Fitting a helical minibinder to a greasy patch on a PH domain

A surface of valine, leucine, proline and tryptophan offers a binder plenty of nonpolar area but few side chains that can make a hydrogen bond. Add exposed backbone and some arginines, and the binder has to cover the greasy parts without stranding polar groups away from water. That was the problem at this site on a Pleckstrin Homology (PH) domain-containing protein from Actinomycetes.

Target sequence: MTDVATRFPFRFDPVFRPVLALVGVRPATAWVVVTDRDLMIRYGPWRLRTARANVIAVELSGPYRWWRVIGPHVSMVDRGASFGSSTAGGICLRFGAPVPALVPGGRVRHPAATVTVADPPALARLLAVPDLS

The starting design, an 89-residue minibinder: NEEEELAALNYSDEEERRAHREFLKAMRKIIEEAGELSDEEKEERIERTVRRLFPRISPRIAKLKARMLFDWFFGGGGDHREVAVTLLR

Co-folded model of the target and the binder:
């Protein structure tokens, strides 16, 4: 049963739907998929793909201030990527090896990714890795 | 009341896709003219575009969204420039 692809939609706060739509981020173009071997994130035109085993820790996070999470962001502290569509909460995935996320060609690699999926605890349970908070 | 207006912004999938296309068209024009525009003029043009594409949005919220979008396209960080390249390909 571990070979099943499980899809996690993003939560969208109505107040941010229009600005996210302007940059191509919509419910149909934003999701996280986990299989036995892979973790895949789509956030509008941005994609991140890595081995499931490369996710070495998770941390539930939020709520957030909107300027920190809405839209694609990079943390200046740890250079993690942030893909946000809601301020209500999300999950940070930590990677053993940094992963390209924002641009084809992968010049910038990110050691972590934060996603505002609709059910962060369910994604955390599926990944079943240590909480480093 | 303003929160109700924001929550009542209700666009179909087709309307959102059209707004995306029109926004990128406007952004390409602003970028083409960027050497002739101050940062304030760029942001103002983005704000006018946001208000045109979403006419029920309040002026305060339109200004906030325009600042977000300006930052994504013209901000000084390398990640922001890569965001613009991805969107405009």
């Amino acid at each position: 049963m571990t070979d099943v692809a499980t899809r996690f939609p993003f939560r969208f706060d109505p107040v941010f739907r229009p600005v996210l739509a302007l940059v191509g981020v919509r419910p149909a173009t934003a999701w996280v998929v986990v299989t036995d071997r892979d973790l895949m994130i789509r956030y509008g035109p941005w994609r991140l793909r890595t081995a499931r085993a490369n996710v070495i820790a998770v941390e539930l996070s939020g709520p957030y201030r909107w300027w920190r999470v809405i839209g694609p962001h990079v943390s200046m502290v740890d250079r993690g990527a942030s893909f946000g569509s809601s301020t209500a909460g999300g999950i940070c995935l930590r990677f053993g090896a940094p992963v390209p996320a924002l641009v084809p060609g992968g010049r910038v690699r990110h050691p972590a990714a934060t996603v505002t999926v609709a059910d962060p605890p369910a994604l955390a349970r599926l990944l079943a890795v240590p909480d480093l908070s | 009341n303003e929160e109700e207006e924001l929550a009542a912004l209700n666009y179909s999938d087709e309307e959102e896709r059209r707004a995306h296309r029109e926004f990128l068209k406007a952004m390409r024009k602003i970028i083409e003219e960027a050497g002739e525009l101050s940062d304030e003029e760029k942001e103002e043009r983005i704000e006018r575009t946001v208000r045109r594409l979403f006419p029920r949005i309040s002026p305060r919220i339109a200004k906030l969204k325009a600042r977000m979008l300006f930052d994504w396209f013209f901000g000084g960080g390398g990640d922001h420039r890569e965001v613009a390249v991805t969107l405009l390909r």

Each mutant was compared with the baseline, the best design up to that point. All structures, gains and losses here were computed, and none was confirmed by experiment.

The first mutant, W72→V in the binder's fourth helix, gave a predicted loss. The tryptophan had lain against target V23, I70, G71 and P72, whereas valine only grazed V23 and P72. A small branched side chain probably could not span the surface that the broad indole ring had covered.

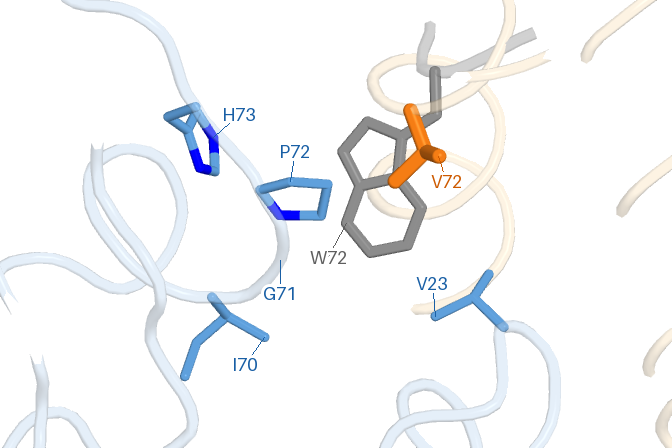
Binder W72→V beside target V23, I70, G71, P72 and H73, with the old side chain in gray, the new one in orange and target residues in blue. Dashes in these pictures mark polar contacts in a single prediction; a bond that most other predictions lack is treated as absent in the text.

A19→F, in the second helix, brought a large predicted loss. The alanine had been just within reach of target L22. The mutant could not be placed reliably on the target, so there were no new contacts to read, but there may have been too little room for a ring.

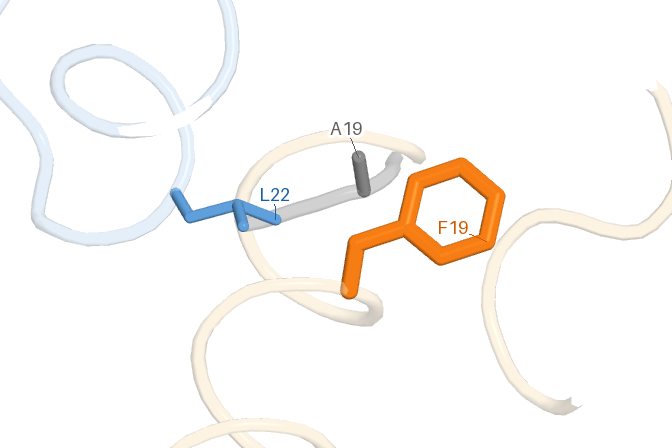
Binder A19→F next to target L22.

One turn along that helix, F23→W also produced a large predicted loss. Phenylalanine had rested against target L22, and with tryptophan no dependable binding arrangement emerged. Both are aromatic, which suggests that size or shape was the difficulty.

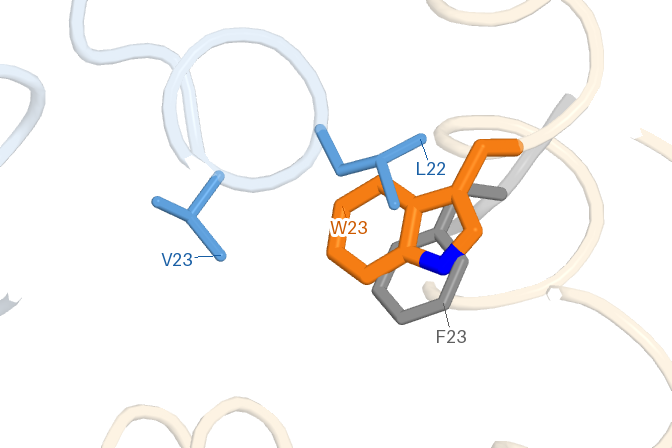
Binder F23→W with target L22 and V23.

Pairing R17→Y with R89→W led to a steep predicted loss. Binder R17 had touched target R26 despite their shared positive charge, and binder R89 had only brushed target P104. Removing a like-charge pairing can help, but this complex was too uncertain to interpret, and neither mutation could be singled out.

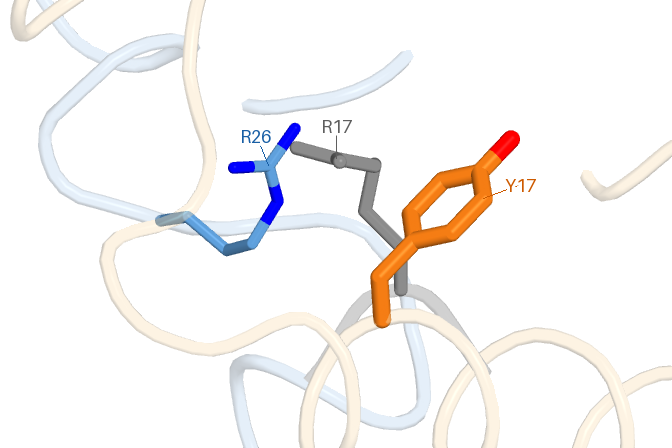
Binder R17→Y near target R26, overlaid on the earlier design's pose.

For V50→E with D79→W, the result was a large predicted loss. Binder V50 had made faint contact with target L22, while binder D79 had leaned on target V74. The mutant had no trustworthy placement. A glutamate in nonpolar surroundings could be costly, though this pair alone could not separate the two effects.

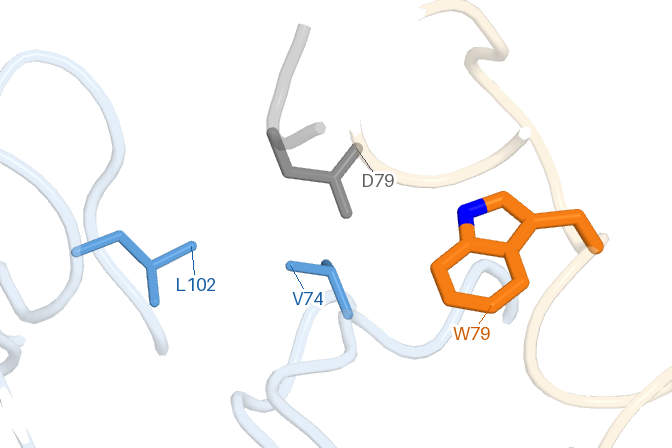
Binder D79→W with target V74 and L102, overlaid on the earlier design's pose.

L9→V together with R89→F likewise came out as a large predicted loss. The original residues had only skimmed target P18 and P104, respectively, and the mutant settled into no convincing complex. Such light contacts did not explain so big an effect.

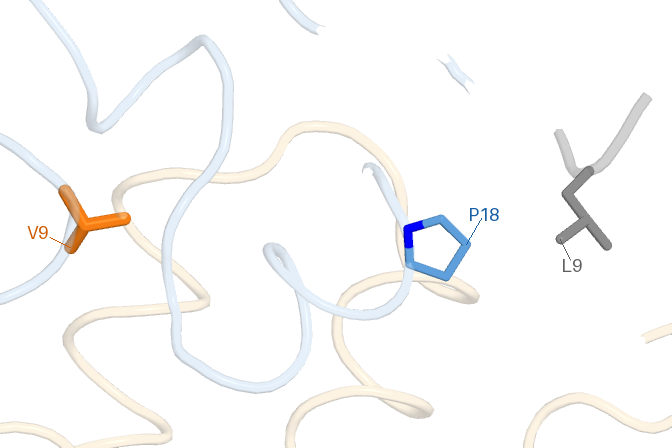
Binder L9→V near target P18, overlaid on the earlier design's pose.

H80→N, in the fifth helix, gave a predicted gain. Histidine had made no consistent contact with the target, but asparagine sat against target V74 and hydrogen-bonded to its backbone. Even a greasy residue has polar main-chain atoms, and the short amide apparently had the reach and geometry to use them. This mutant became the baseline.

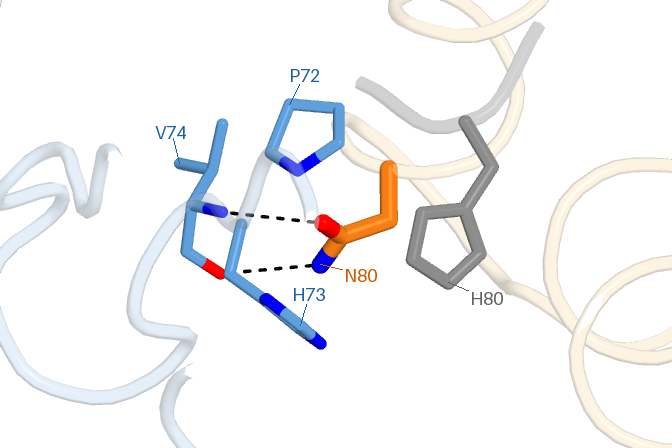
Binder H80→N beside target P72, H73 and V74.

Combining R17→K with K65→H yielded a further predicted gain. Binder K17 still touched target R26, without the close approach of like charges seen with arginine. Binder H65 kept the lysine's hydrogen bond to the target V15 backbone and its contact with V19, while adding target P18. Elsewhere, binder L6, I61 and L64 picked up target P14, V15 and W66, respectively, and binder E82 let go of target V103. Less repulsion, a snugger ring or both may have helped. The two mutations joined H80→N in the baseline.

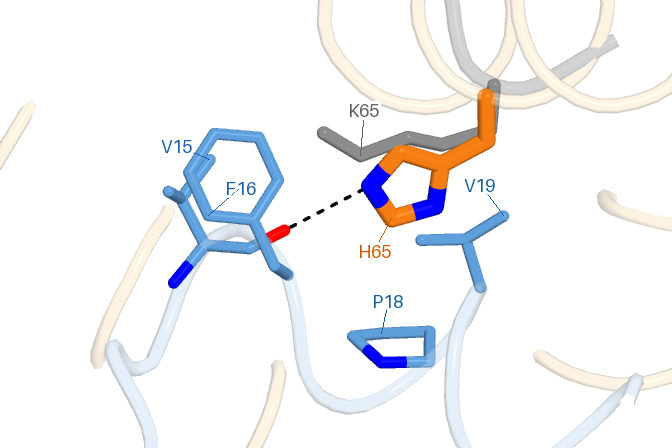
Binder K65→H among target V15, F16, P18 and V19.

The loop mutation F54→Y left the prediction essentially unchanged and was not kept. Tyrosine preserved the ring's contacts with target P18 and L22 and added a hydrogen bond to the P18 backbone. However, binder D13 lost its salt bridge to target R26, and the charge of binder K17 moved close to that arginine. These shifts may have offset the new bond.

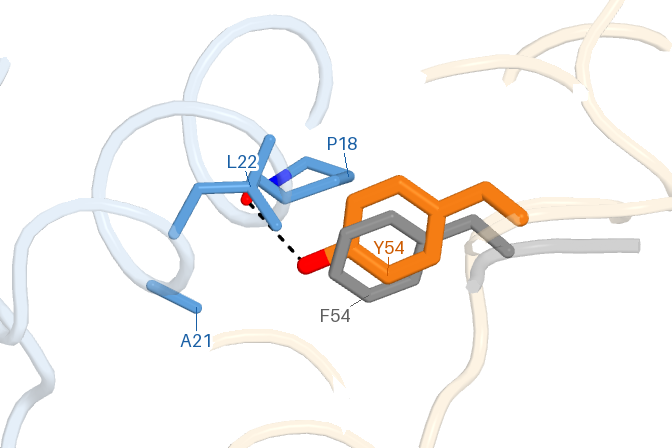
Binder F54→Y with target P18, A21 and L22.

Reversing a charge with E16→K was predicted to be about neutral, so glutamate stayed. The salt bridge to target R17 disappeared, but lysine still lay along target A21 and R26. That bridge seemingly contributed little, as is common for ion pairs open to water.

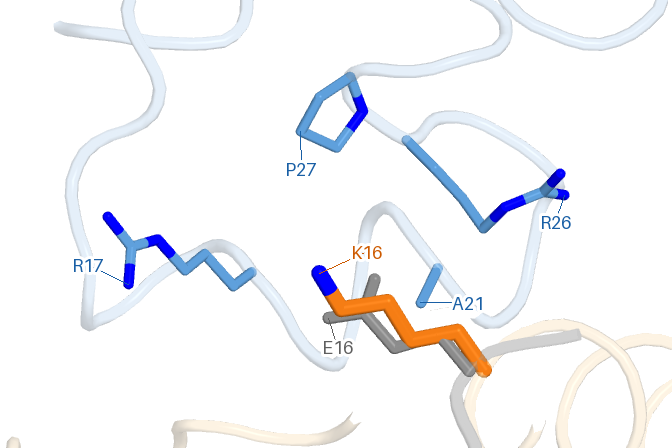
Binder E16→K near target R17, A21, R26 and P27.

V83→I made no appreciable difference to the prediction and was set aside. Valine had nestled among target W46, P72, L102 and V103. Isoleucine retained all but V103, and binder N80 stopped packing against target V74. The extra carbon seemed to be accommodated without covering anything new.

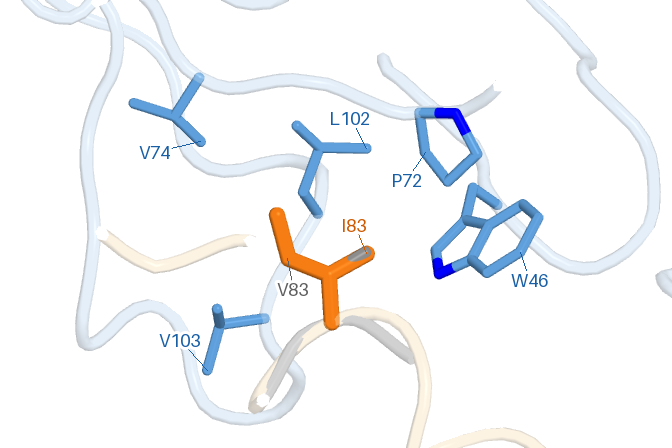
Binder V83→I among target W46, P72, V74, L102 and V103.

The double mutant F23→L and L87→A suffered a large predicted loss. Binder L23 still reached target L22, but A87 held only target W46, giving up the leucine's contacts with V23 and P45. New contacts from binder V83 and T86 to target W46 did not make up the difference. Lost nonpolar coverage at position 87 was a plausible cause, although F23→L may have shared the blame.

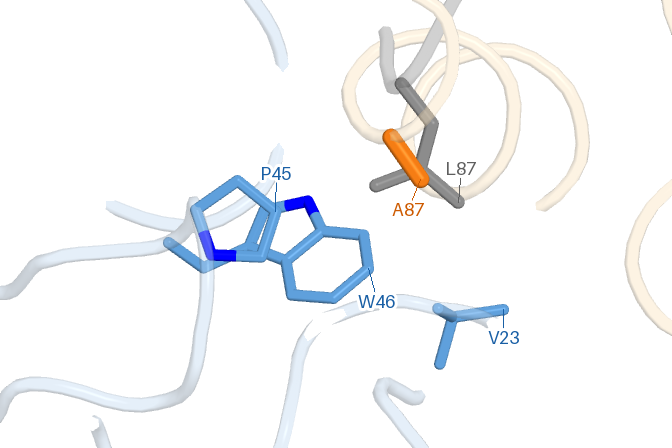
Binder L87→A beside target V23, P45 and W46.

With Y11→D and L87→Y came a predicted loss. Binder position 11 gave up its marginal contact with target R17. Binder Y87 maintained the packing against target V23, P45 and W46 and hydrogen-bonded to the target L22 backbone, but binder H20 lost its own bond to that residue. Binder L9 also came away from target V15 and P18. The new hydrogen bond looked more like a trade than an addition, and either mutation could have caused the decline.

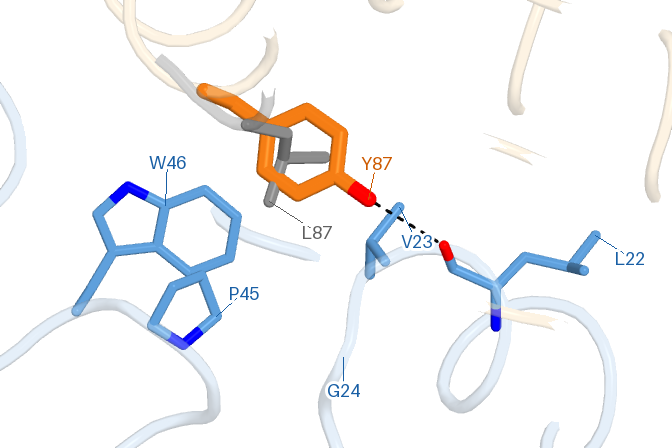
Binder L87→Y with target L22, V23, G24, P45 and W46.

On its own, L87→F was predicted to be level with the baseline, and leucine was retained. Phenylalanine covered the same target residues, V23, P45 and W46, so an aromatic ring appeared acceptable here. A new salt bridge between binder D79 and target R79 brought no evident net benefit.

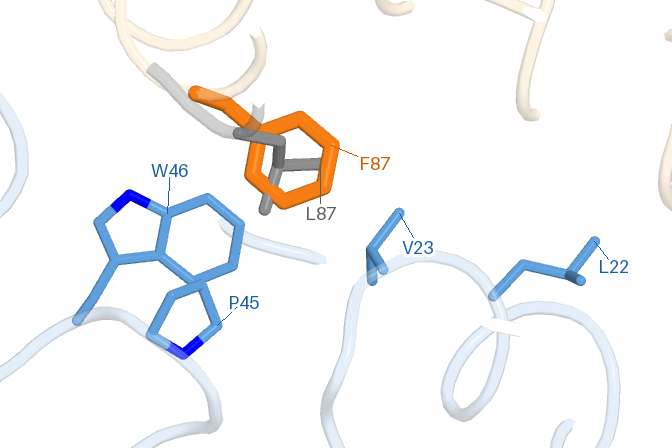
Binder L87→F next to target L22, V23, P45 and W46.

D79→W, this time alone, produced little predicted change and was not adopted. Tryptophan extended the aspartate's contact with target V74 to V103 and V108, while binder N80 lost its packing against V74. This tolerance pointed toward V50→E as the trouble in the earlier pair, though the baseline had changed in between.

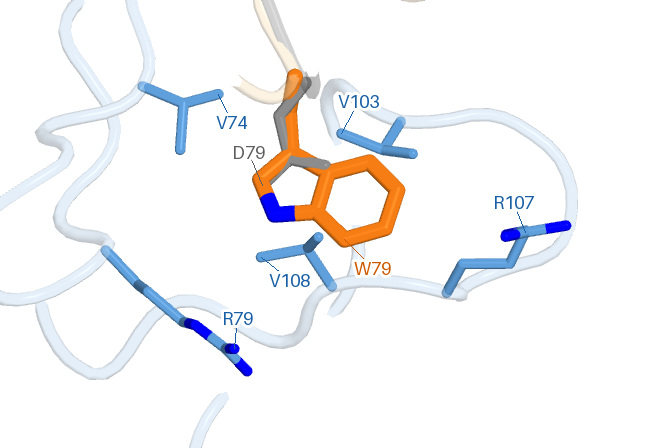
Binder D79→W among target V74, R79, V103, R107 and V108.

H65→W amounted to a predicted tie, leaving histidine in place. Tryptophan reproduced the hydrogen bond to the target V15 backbone and the contacts with target P18 and V19. Around it, binder Y11 gained target P18, binder L6 lost target P14 and V15, and binder D13 switched its salt bridge from target R26 to target R17. Either nitrogen-bearing ring seemed able to do the local job.

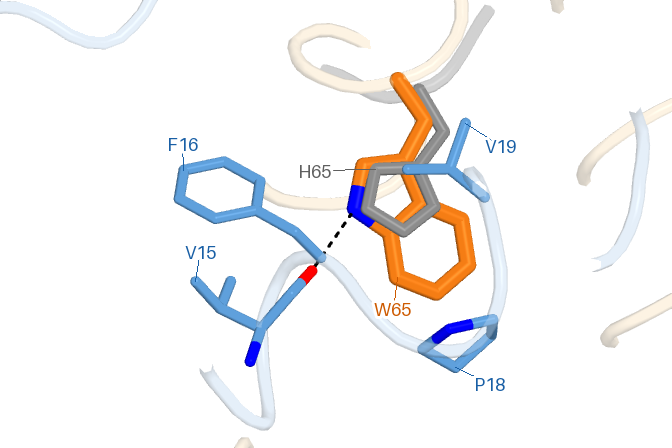
Binder H65→W beside target V15, F16, P18 and V19.

The best design overall carried H80→N, R17→K and K65→H. It represented a large predicted gain over the start, and its interface was modelled with confidence.

Final sequence: NEEEELAALNYSDEEEKRAHREFLKAMRKIIEEAGELSDEEKEERIERTVRRLFPRISPRIAKLHARMLFDWFFGGGGDNREVAVTLLR

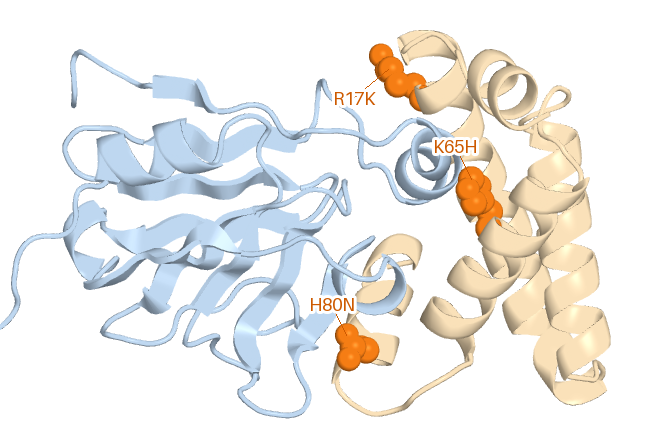
The whole final complex, with the target in pale blue, the binder in pale orange and the side chains changed from the start as orange spheres.

For this target, the predictions favored a closely fitted nonpolar core. Binder F23 and F54 covered target L22, binder M68 and L69 met target V19, and binder W72 spread over target V19, V23 and G71. Binder V83 and L87 gathered around target W46. Position 72 preferred a broad ring to valine, position 23 preferred phenylalanine to tryptophan, position 83 accepted valine or isoleucine, and position 87 took leucine or phenylalanine.

Around that core, the predictions favored side chains that both packed and hydrogen-bonded to the target's backbone: binder H20 at target L22 and G24, binder H65 or W65 at target V15, and binder N80 at target V74. Charge at binder positions 16 and 79 was negotiable, and lysine at 17 was favored in company with H65. The changes to avoid were shrinking binder W72, adding bulk at 19 or 23 and, less certainly because they came in pairs, trimming L87 to alanine or putting a charge at 50. An added hydrogen bond offered no predicted advantage when existing contacts slipped as it formed.